Designing a nanobody against a dienelactone hydrolase family protein

The target is a bacterial dienelactone hydrolase family protein: MEITTAWTTLDVDGQPMQAFTARPVAPGSFPGVVLLQEIFGVNDHIRDVAGRIAAEGKVVIAPDLYHRVEPGVSLGYEPADIARGKKLKATVTAEGFDADLAACLAWLDSDPGTRTGPRGCIGFCFGGHLAFRAAANPAIGATASFYGAGIPDWSPGGGPPTLTLAPRIRGRILCFFGGRDPSIPPEHVEAIRQALADAGVDYEVRVFPDAGHGFFCDRRSAYDPPAAAAAWQAVLGLFAELH

The starting nanobody, numbered sequentially along its chain: QVQLVETGGGLVQPGGSLRLSCTASGFSISDYDLRWVRQAPGKGLEWLSGIIGTGGFTTYADSVKGRFTISRDNAKNTLYLQMNSLQPDDTAVYFCAARLLSGLGGDEYDDVLEYWGQGTQVTVSS

Predicted complex (target, then binder):
């Protein structure tokens, strides 16, 4: 579908947050999806992914999760970009993210081109970790979590690990991992699978044995075209269930 | 220096039990993901079980679920593997390993620091 993009500004507890939006130009209403960034900000890759989801008949919003410390971050993938992104990631808290997510959901609720119903959520790397957290929000009915490191180990800003939220997930969640991802060992993947199963969640955990960290990003050497294509088809099937 | 030492291996009859211990020196196991891995004769490494970080989530391979139990005692700086209902195909060298948690925020770009024990032989034979 032909799409249009724009930046909008949301109010989060009296502070501005920019968010990138992508939507079909066609008339009517479409399901809403929240897209969560990597450590690099809402960069070219994340904006491209927003457009790809919107082209499938969705209204997409991607919040600038760094808005409290440094608005407008858009990094590449050089070592200096990684170092800067890691410092910025360390400033994000669970409470701050929850407020940012709520603002995105409120924006989708108030938008006349966004269909009423459960929302989708998709995120990569840092955003994959946060997408797992977002899945615990009752407004989220469909979640795709890509290579979210540390889900069984920590939560943003401290406190219990994000995995402890699994019993709150009421929608469907797909978790994608690379089998050669040094940041996400097999015991982390198995802990995620066991927690989702124990909680009775409608889930799938999929491991691509030869893929590394960031296998979906076609701007990086880790890009794995067969894994990315398979994961994308699963995401399309997942988000087709949004009403 | 930094060291992991496995003990508790040996010869056991089918259906029997063993408890493996892995004692760390030079670092605190509470800051690490911990796991048991084995290598049967002529085979590659097989991951068996893990215990993750401060949250203490435990995981098991399907081949050992229900028979093996991983645990740790942070005060004794020791990881354990209780092995029950042992069968001849459980015969292997058993290793413990410790992987440093990747700091606050589980960062995909942190260096992985990992330590391995020398292994202990388990033989299941009648």
């Amino acid at each position: 579908m032909e799409i249009t993009t724009a930046w909008t500004t949301l109010d989060v507890d009296g502070q501005p947050m920019q968010a990138f939006t992508a939507r079909p130009v066609a008339p009517g209403s479409f399901p809403g999806v929240v897209l969560l960034q990597e450590i690099f900000g809402v960069n070219d890759h994340i904006r491209d992914v927003a457009g790809r989801i919107a082209a499938e008949g969705k209204v997409v919003i991607a919040p600038d999760l760094y808005h409290r410390v440094e608005p407008g971050v858009s990094l590449g993938y050089e070592p200096a970009d990684i170092a800067r992104g890691k410092k910025l990631k360390a400033t994000v808290t669970a409470e701050g993210f929850d407020a940012d997510l709520a603002a995105c959901l409120a924006w989708l609720d108030s938008d006349p081109g966004t269909r009423t119903g459960p929302r989708g959520c998709i995120g990569f790397c840092f955003g994959g970790h946060l997408a797992f957290r977002a899945a615990a929000n009752p407004a989220i009915g469909a979640t795709a979590s890509f290579y979210g490191a540390g889900i069984p180990d920590w939560s943003p800003g401290g406190g219990p690990p994000t995995l402890t939220l699994a019993p709150r997930i009421r929608g469907r969640i797909l978790c994608f991992f690379g089998g050669r991802d040094p940041s996400i060992p097999p015991e982390h993947v198995e802990a995620i699978r066991q927690a989702l199963a124990d909680a009775g969640v409608d889930y799938e955990v999929r491991v691509f044995p030869d893929a590394g960290h960031g296998f979906f990003c076609d701007r990086r050497s880790a890009y794995d075209p067969p894994a990315a294509a398979a994961a994308w088809q699963a995401v399309l099937g997942l988000f087709a269930e949004l009403h | 220096q930094v060291q992991l030492v496995e003990t508790g291996g040996g010869l056991v009859q089918p259906g029997g039990s063993l408890r493996l211990s892995c004692t760390a020196s030079g670092f605190s196991i509470s800051d690490y993901d911990l796991r048991w891995v084995r290598q049967a004769p002529g085979k590659g490494l097989e991951w068996l079980s893990g215990i993750i970080g401060t949250g203490g989530f435990t995981t098991y391979a399907d081949s050992v679920k229900g028979r093996f139990t991983i645990s740790r005692d942070n005060a004794k700086n020791t990881l354990y593997l209780q092995m029950n209902s042992l069968q001849p195909d459980d015969t292997a060298v058993y290793f413990c390993a410790a992987r440093l948690l990747s700091g606050l925020g589980g960062d995909e770009y942190d260096d992985v620091l990992e330590y391995w024990g020398q292994g202990t032989q388990v033989t299941v034979s009648s």

All structures and outcomes here are computed rather than measured, with each effect judged from the predicted quality of the interface.

Q: What does the replacement I52L, in the binder's CDR2, do to the starting design?

A: It is predicted to destabilize the complex and is not kept. Binder I52 rests against target P152, E187 and H188, where a loop lies beside a helix. The leucine candidate cannot be placed reliably, so its contacts are unknown. Both side chains are hydrophobic and equal in size, which suggests that isoleucine's branching near the backbone fits better.

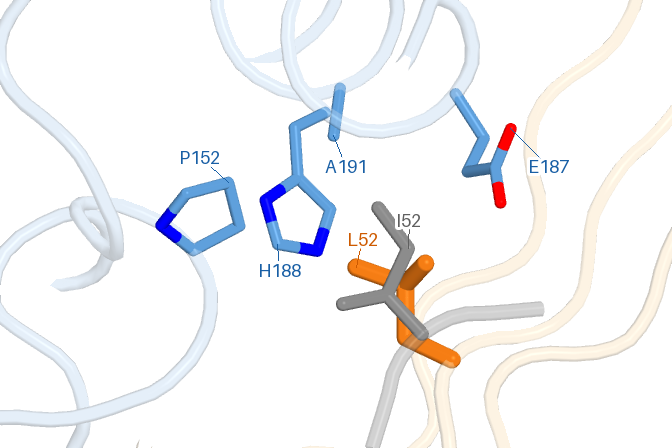
Binder replacement I52L near target P152, E187, H188 and A191, with the old side chain gray, the new one orange and target residues blue. Dashes in these pictures mark polar contacts in a single prediction; the text follows the consensus of the predictions, so the two can differ.

Q: How does F57H, also in CDR2, fare?

A: It ranks lower, so F57 stays. The binder's phenylalanine covers a nonpolar patch formed by target P152, P161 and L163. The histidine candidate has no dependable modelled position, but a smaller, more polar ring plausibly suits this patch less well.

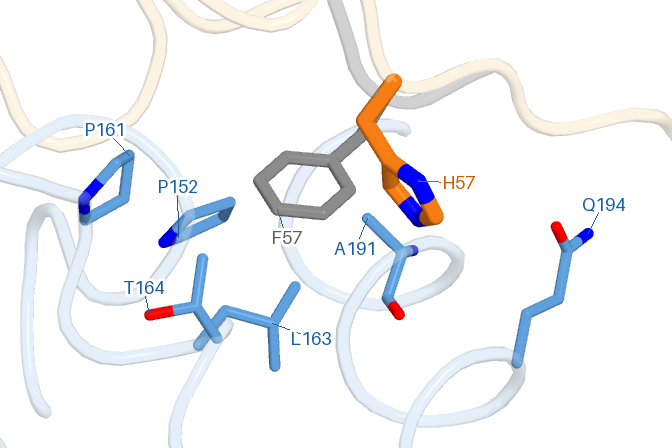
F57H laid onto the earlier design's pose, with target residues including P152, P161 and L163.

Q: What follows from G55L, in the same binder loop?

A: This candidate is expected to be a much stronger binder and becomes the working design. Glycine made no consistent contact, whereas L55 lies against target P161, which binder F57 now leaves. Elsewhere, binder D33 meets target D153, and framework W47 gains contact with target P186 and a hydrogen bond to target E187. The benefit probably comes from leucine covering the nonpolar proline ring, perhaps helped by these wider adjustments.

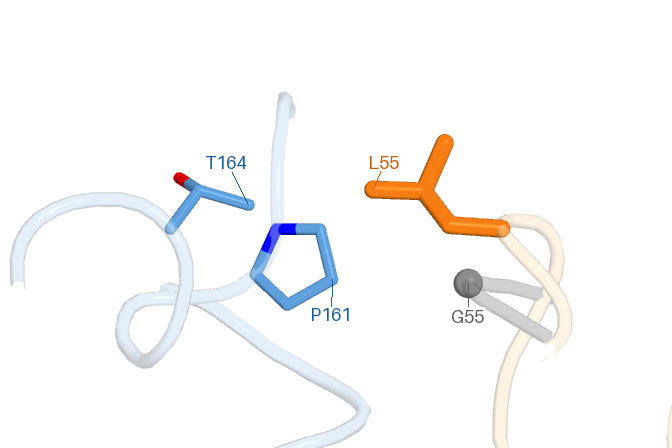
G55L beside target P161 and T164.

Q: What happens with R35M in the binder's CDR1?

A: It ranks far lower and is discarded. Binder R35 lies against E187 on a target helix and forms a salt bridge with it. Methionine is also long and flexible but has no charge. The candidate's placement is uncertain, though losing the charge pair is the likely cause.

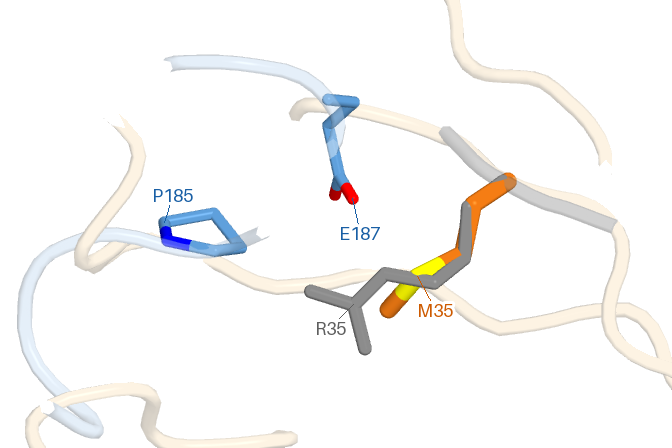
R35M laid onto the earlier design's pose, with target P185 and E187.

Q: How does the binder respond to L100P in CDR3?

A: The replacement is predicted to stabilize the complex and joins the working design. Neither leucine nor proline makes lasting contact with the target, so contacts do not explain the gain. Proline restricts the backbone and might favor a useful CDR3 shape.

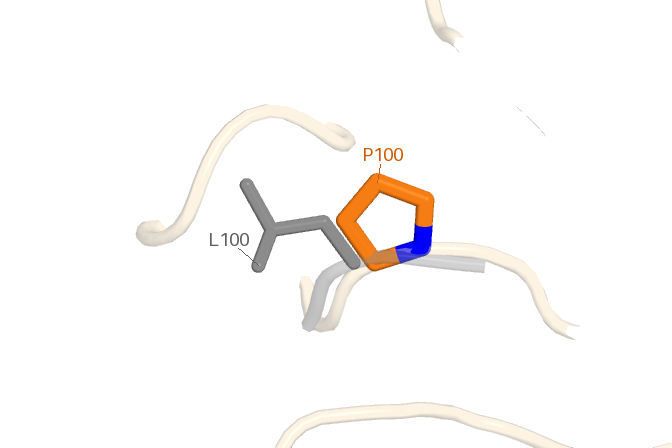
L100P, with no target residue near enough to draw.

Q: What about Y109K, further along CDR3?

A: A weaker binder is expected, and Y109 is retained. The binder's tyrosine nestles among target I39, F40, I82, H213 and R220, and hydrogen bonds to R220. Lysine holds none of these contacts. Binder E108 also changes partners, trading its salt bridge with target K89 for one with target R220. A flexible, positive chain seems a poor substitute for a ring in a partly nonpolar site bordered by arginine.

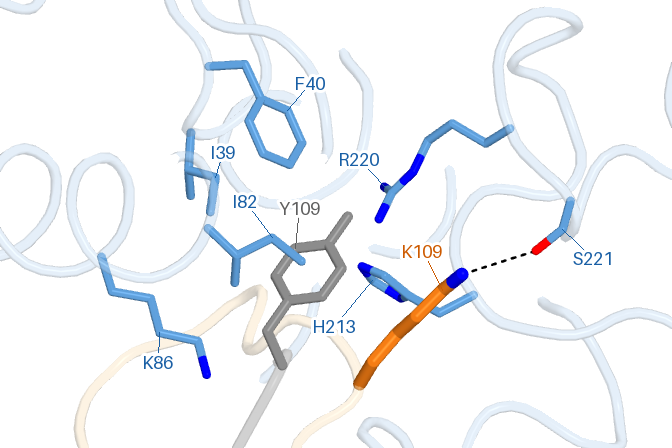
Y109K among target residues including I39, F40, I82, H213 and R220.

Q: What if L55G returns glycine to the binder's CDR2?

A: The candidate ranks lower, so L55 remains. Without a side chain, the position loses its contact with target P161, supporting the idea that covering this proline helps.

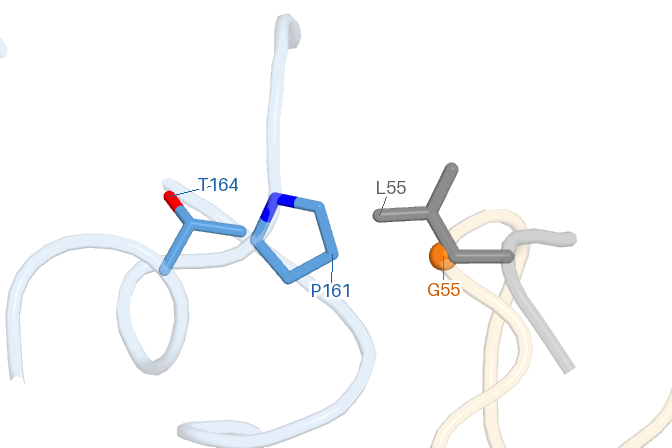
L55G near target P161 and T164.

Q: What is the effect of T59A in the binder's CDR2?

A: It ranks higher and is carried forward with G55L and L100P. Alanine sits against target E190 and A191 just as threonine did, while binder F57 picks up contacts with target P152 and P161. Threonine's hydroxyl appears unnecessary, and a smaller side chain against this helix may let CDR2 settle more comfortably.

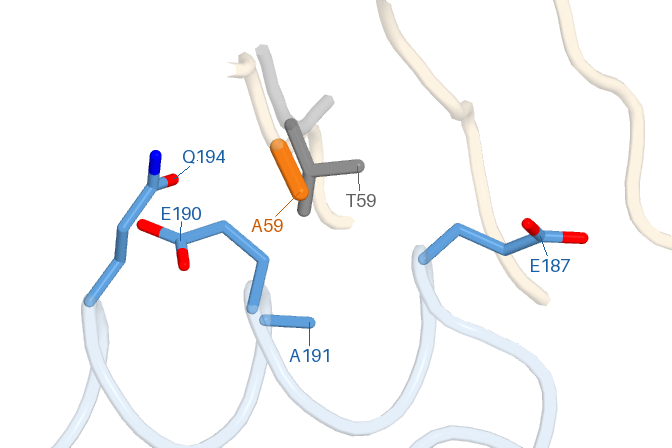
T59A facing target E187, E190, A191 and Q194.

Q: How does Y109Q in CDR3 compare with this working design?

A: It is predicted to destabilize the complex and is set aside. Of the tyrosine's target partners, glutamine keeps only I82, giving up I39, F40, H213 and the hydrogen bond to R220. Binder F57 also loses target P161. Since neutral glutamine and charged lysine both fall short, the missing aromatic side chain is a likelier explanation than charge alone.

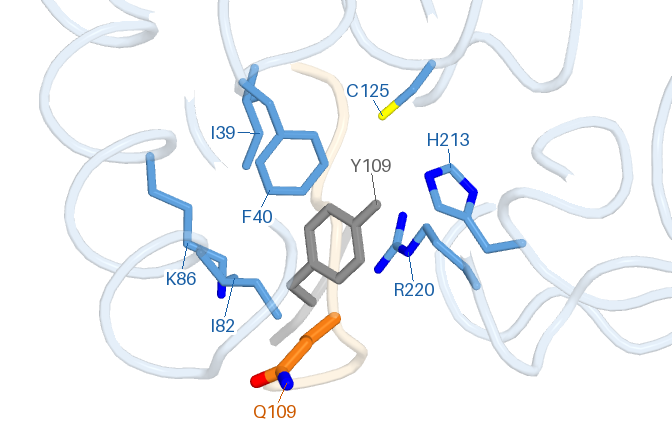
Y109Q with target residues including I39, F40, I82, H213 and R220.

Q: What comes of S102K in the binder's CDR3?

A: The candidate is expected to be a much weaker binder, so S102 stays. Serine hydrogen bonds to target D153 through both its backbone and its side chain, and leans on target W154. Lysine only grazes these two loop residues. A positive charge beside aspartate might look attractive, but the long chain probably cannot fit the close arrangement that serine allows.

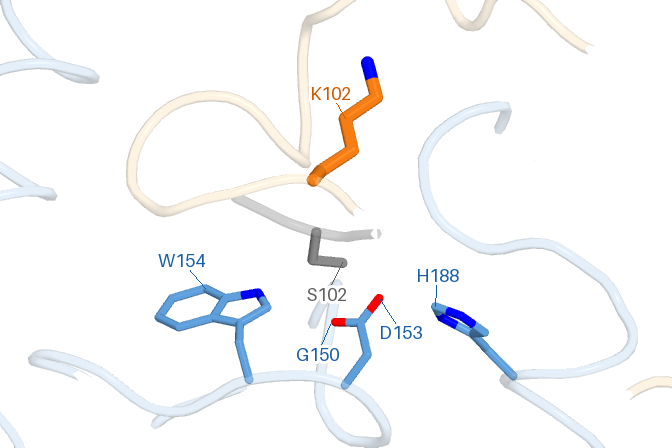
S102K near target G150, D153, W154 and H188.

Q: Where does F57L, back in the binder's CDR2, rank?

A: It ranks lower and is dropped. Phenylalanine spans target P152, P161 and L163, whereas leucine just brushes P152 and L163. Taken with F57H, this suggests that neither a ring nor hydrophobicity is sufficient alone, and that the patch prefers a broad nonpolar face.

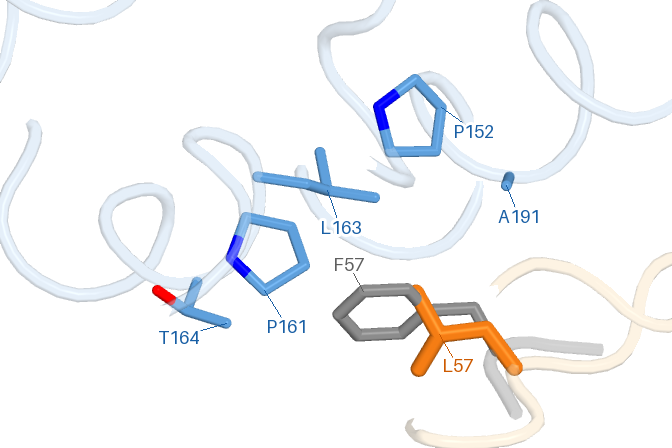
F57L with target residues including P152, P161 and L163.

Q: What does G103D do in the binder's CDR3?

A: It is predicted to destabilize the complex greatly, and the working design is unchanged. Glycine lightly touches target W154, and aspartate finds no regular partner. Further along the loop, binder E108 loses its salt bridge with target K89 and approaches the like-charged target E38, while binder Y109 loses target I39 and F40. Glycine may permit a loop shape that aspartate disturbs.

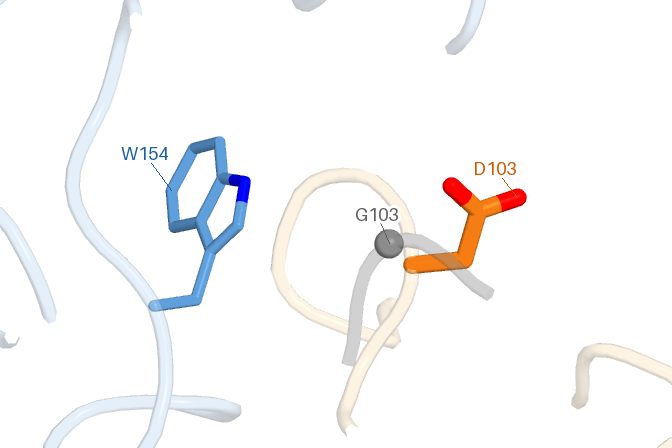
G103D beside target W154.

Q: With A59 now in the binder, how does L55G fare?

A: It again ranks lower, and leucine is kept. The contact between binder position 55 and target P161 disappears, and binder F57 shifts from target P152 and P161 toward T164. In this setting, L55 may also help position the neighboring ring.

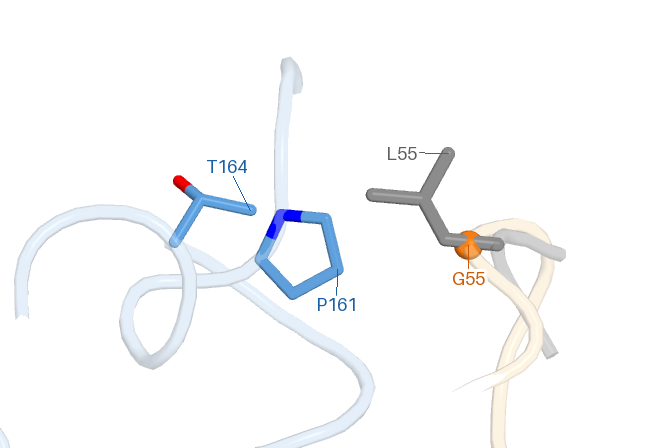
L55G alongside target P161 and T164.

Q: What results from R35A in the binder's CDR1?

A: A far weaker binder is expected, so R35 is retained. Alanine has neither the reach nor the charge to pair with target E187, and the candidate yields no trustworthy arrangement on the target. Long methionine and short alanine both fare badly, pointing to arginine's charged tip as the important feature.

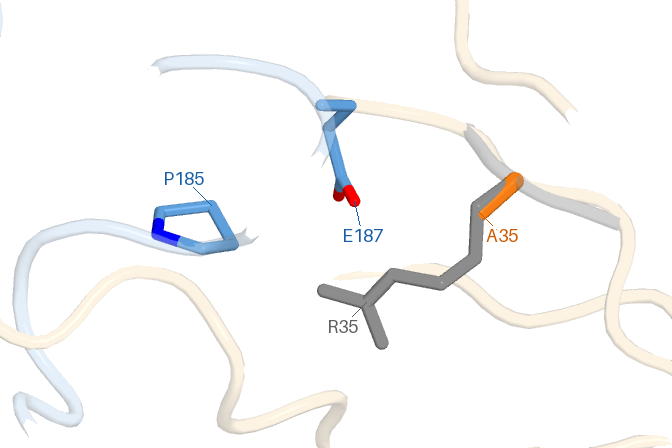
R35A laid onto the earlier design's pose, with target P185 and E187.

The best design overall carries G55L, L100P and T59A. It ranks far higher than the start, and its interface is predicted with confidence.

Its sequence is: QVQLVETGGGLVQPGGSLRLSCTASGFSISDYDLRWVRQAPGKGLEWLSGIIGTLGFTAYADSVKGRFTISRDNAKNTLYLQMNSLQPDDTAVYFCAARPLSGLGGDEYDDVLEYWGQGTQVTVSS

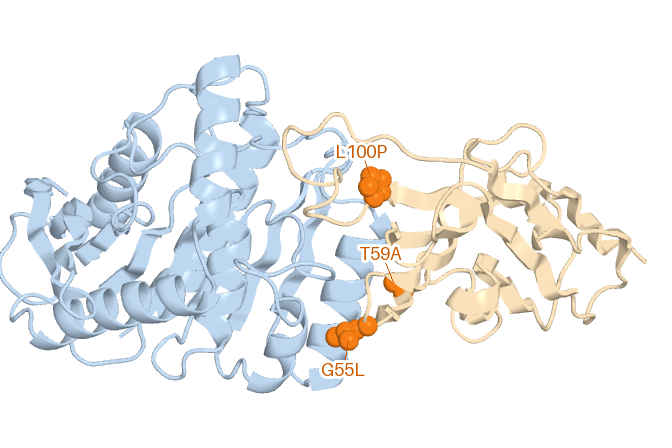
The whole final complex, with the target pale blue, the binder pale orange and the side chains changed by G55L, T59A and L100P as orange spheres.

The predictions favor a binder that covers target P152, P161 and L163 with well-fitted hydrophobic side chains from CDR2: isoleucine at 52, leucine at 55 and phenylalanine at 57. Along the nearby target helix, they favor a positive arginine at binder position 35 to pair with target E187, and a small alanine at 59 against target E190 and A191.

In the binder's CDR3, they favor a small hydrogen-bonding serine at 102 for target D153, and tyrosine at 109 for the site between target I39, F40, I82, H213 and R220. Proline at 100 and glycine at 103 are preferred, possibly for loop shape. Acidic binder residues also form modelled salt bridges, D107 and E108 with target K89 and D110 with target K86, although no replacement tests them. The changes to avoid, by these predictions, are removing the charge at binder position 35, altering the branching at 52, stripping the side chain from 55, giving up the large rings at 57 and 109, and putting larger, charged residues at 102 or 103.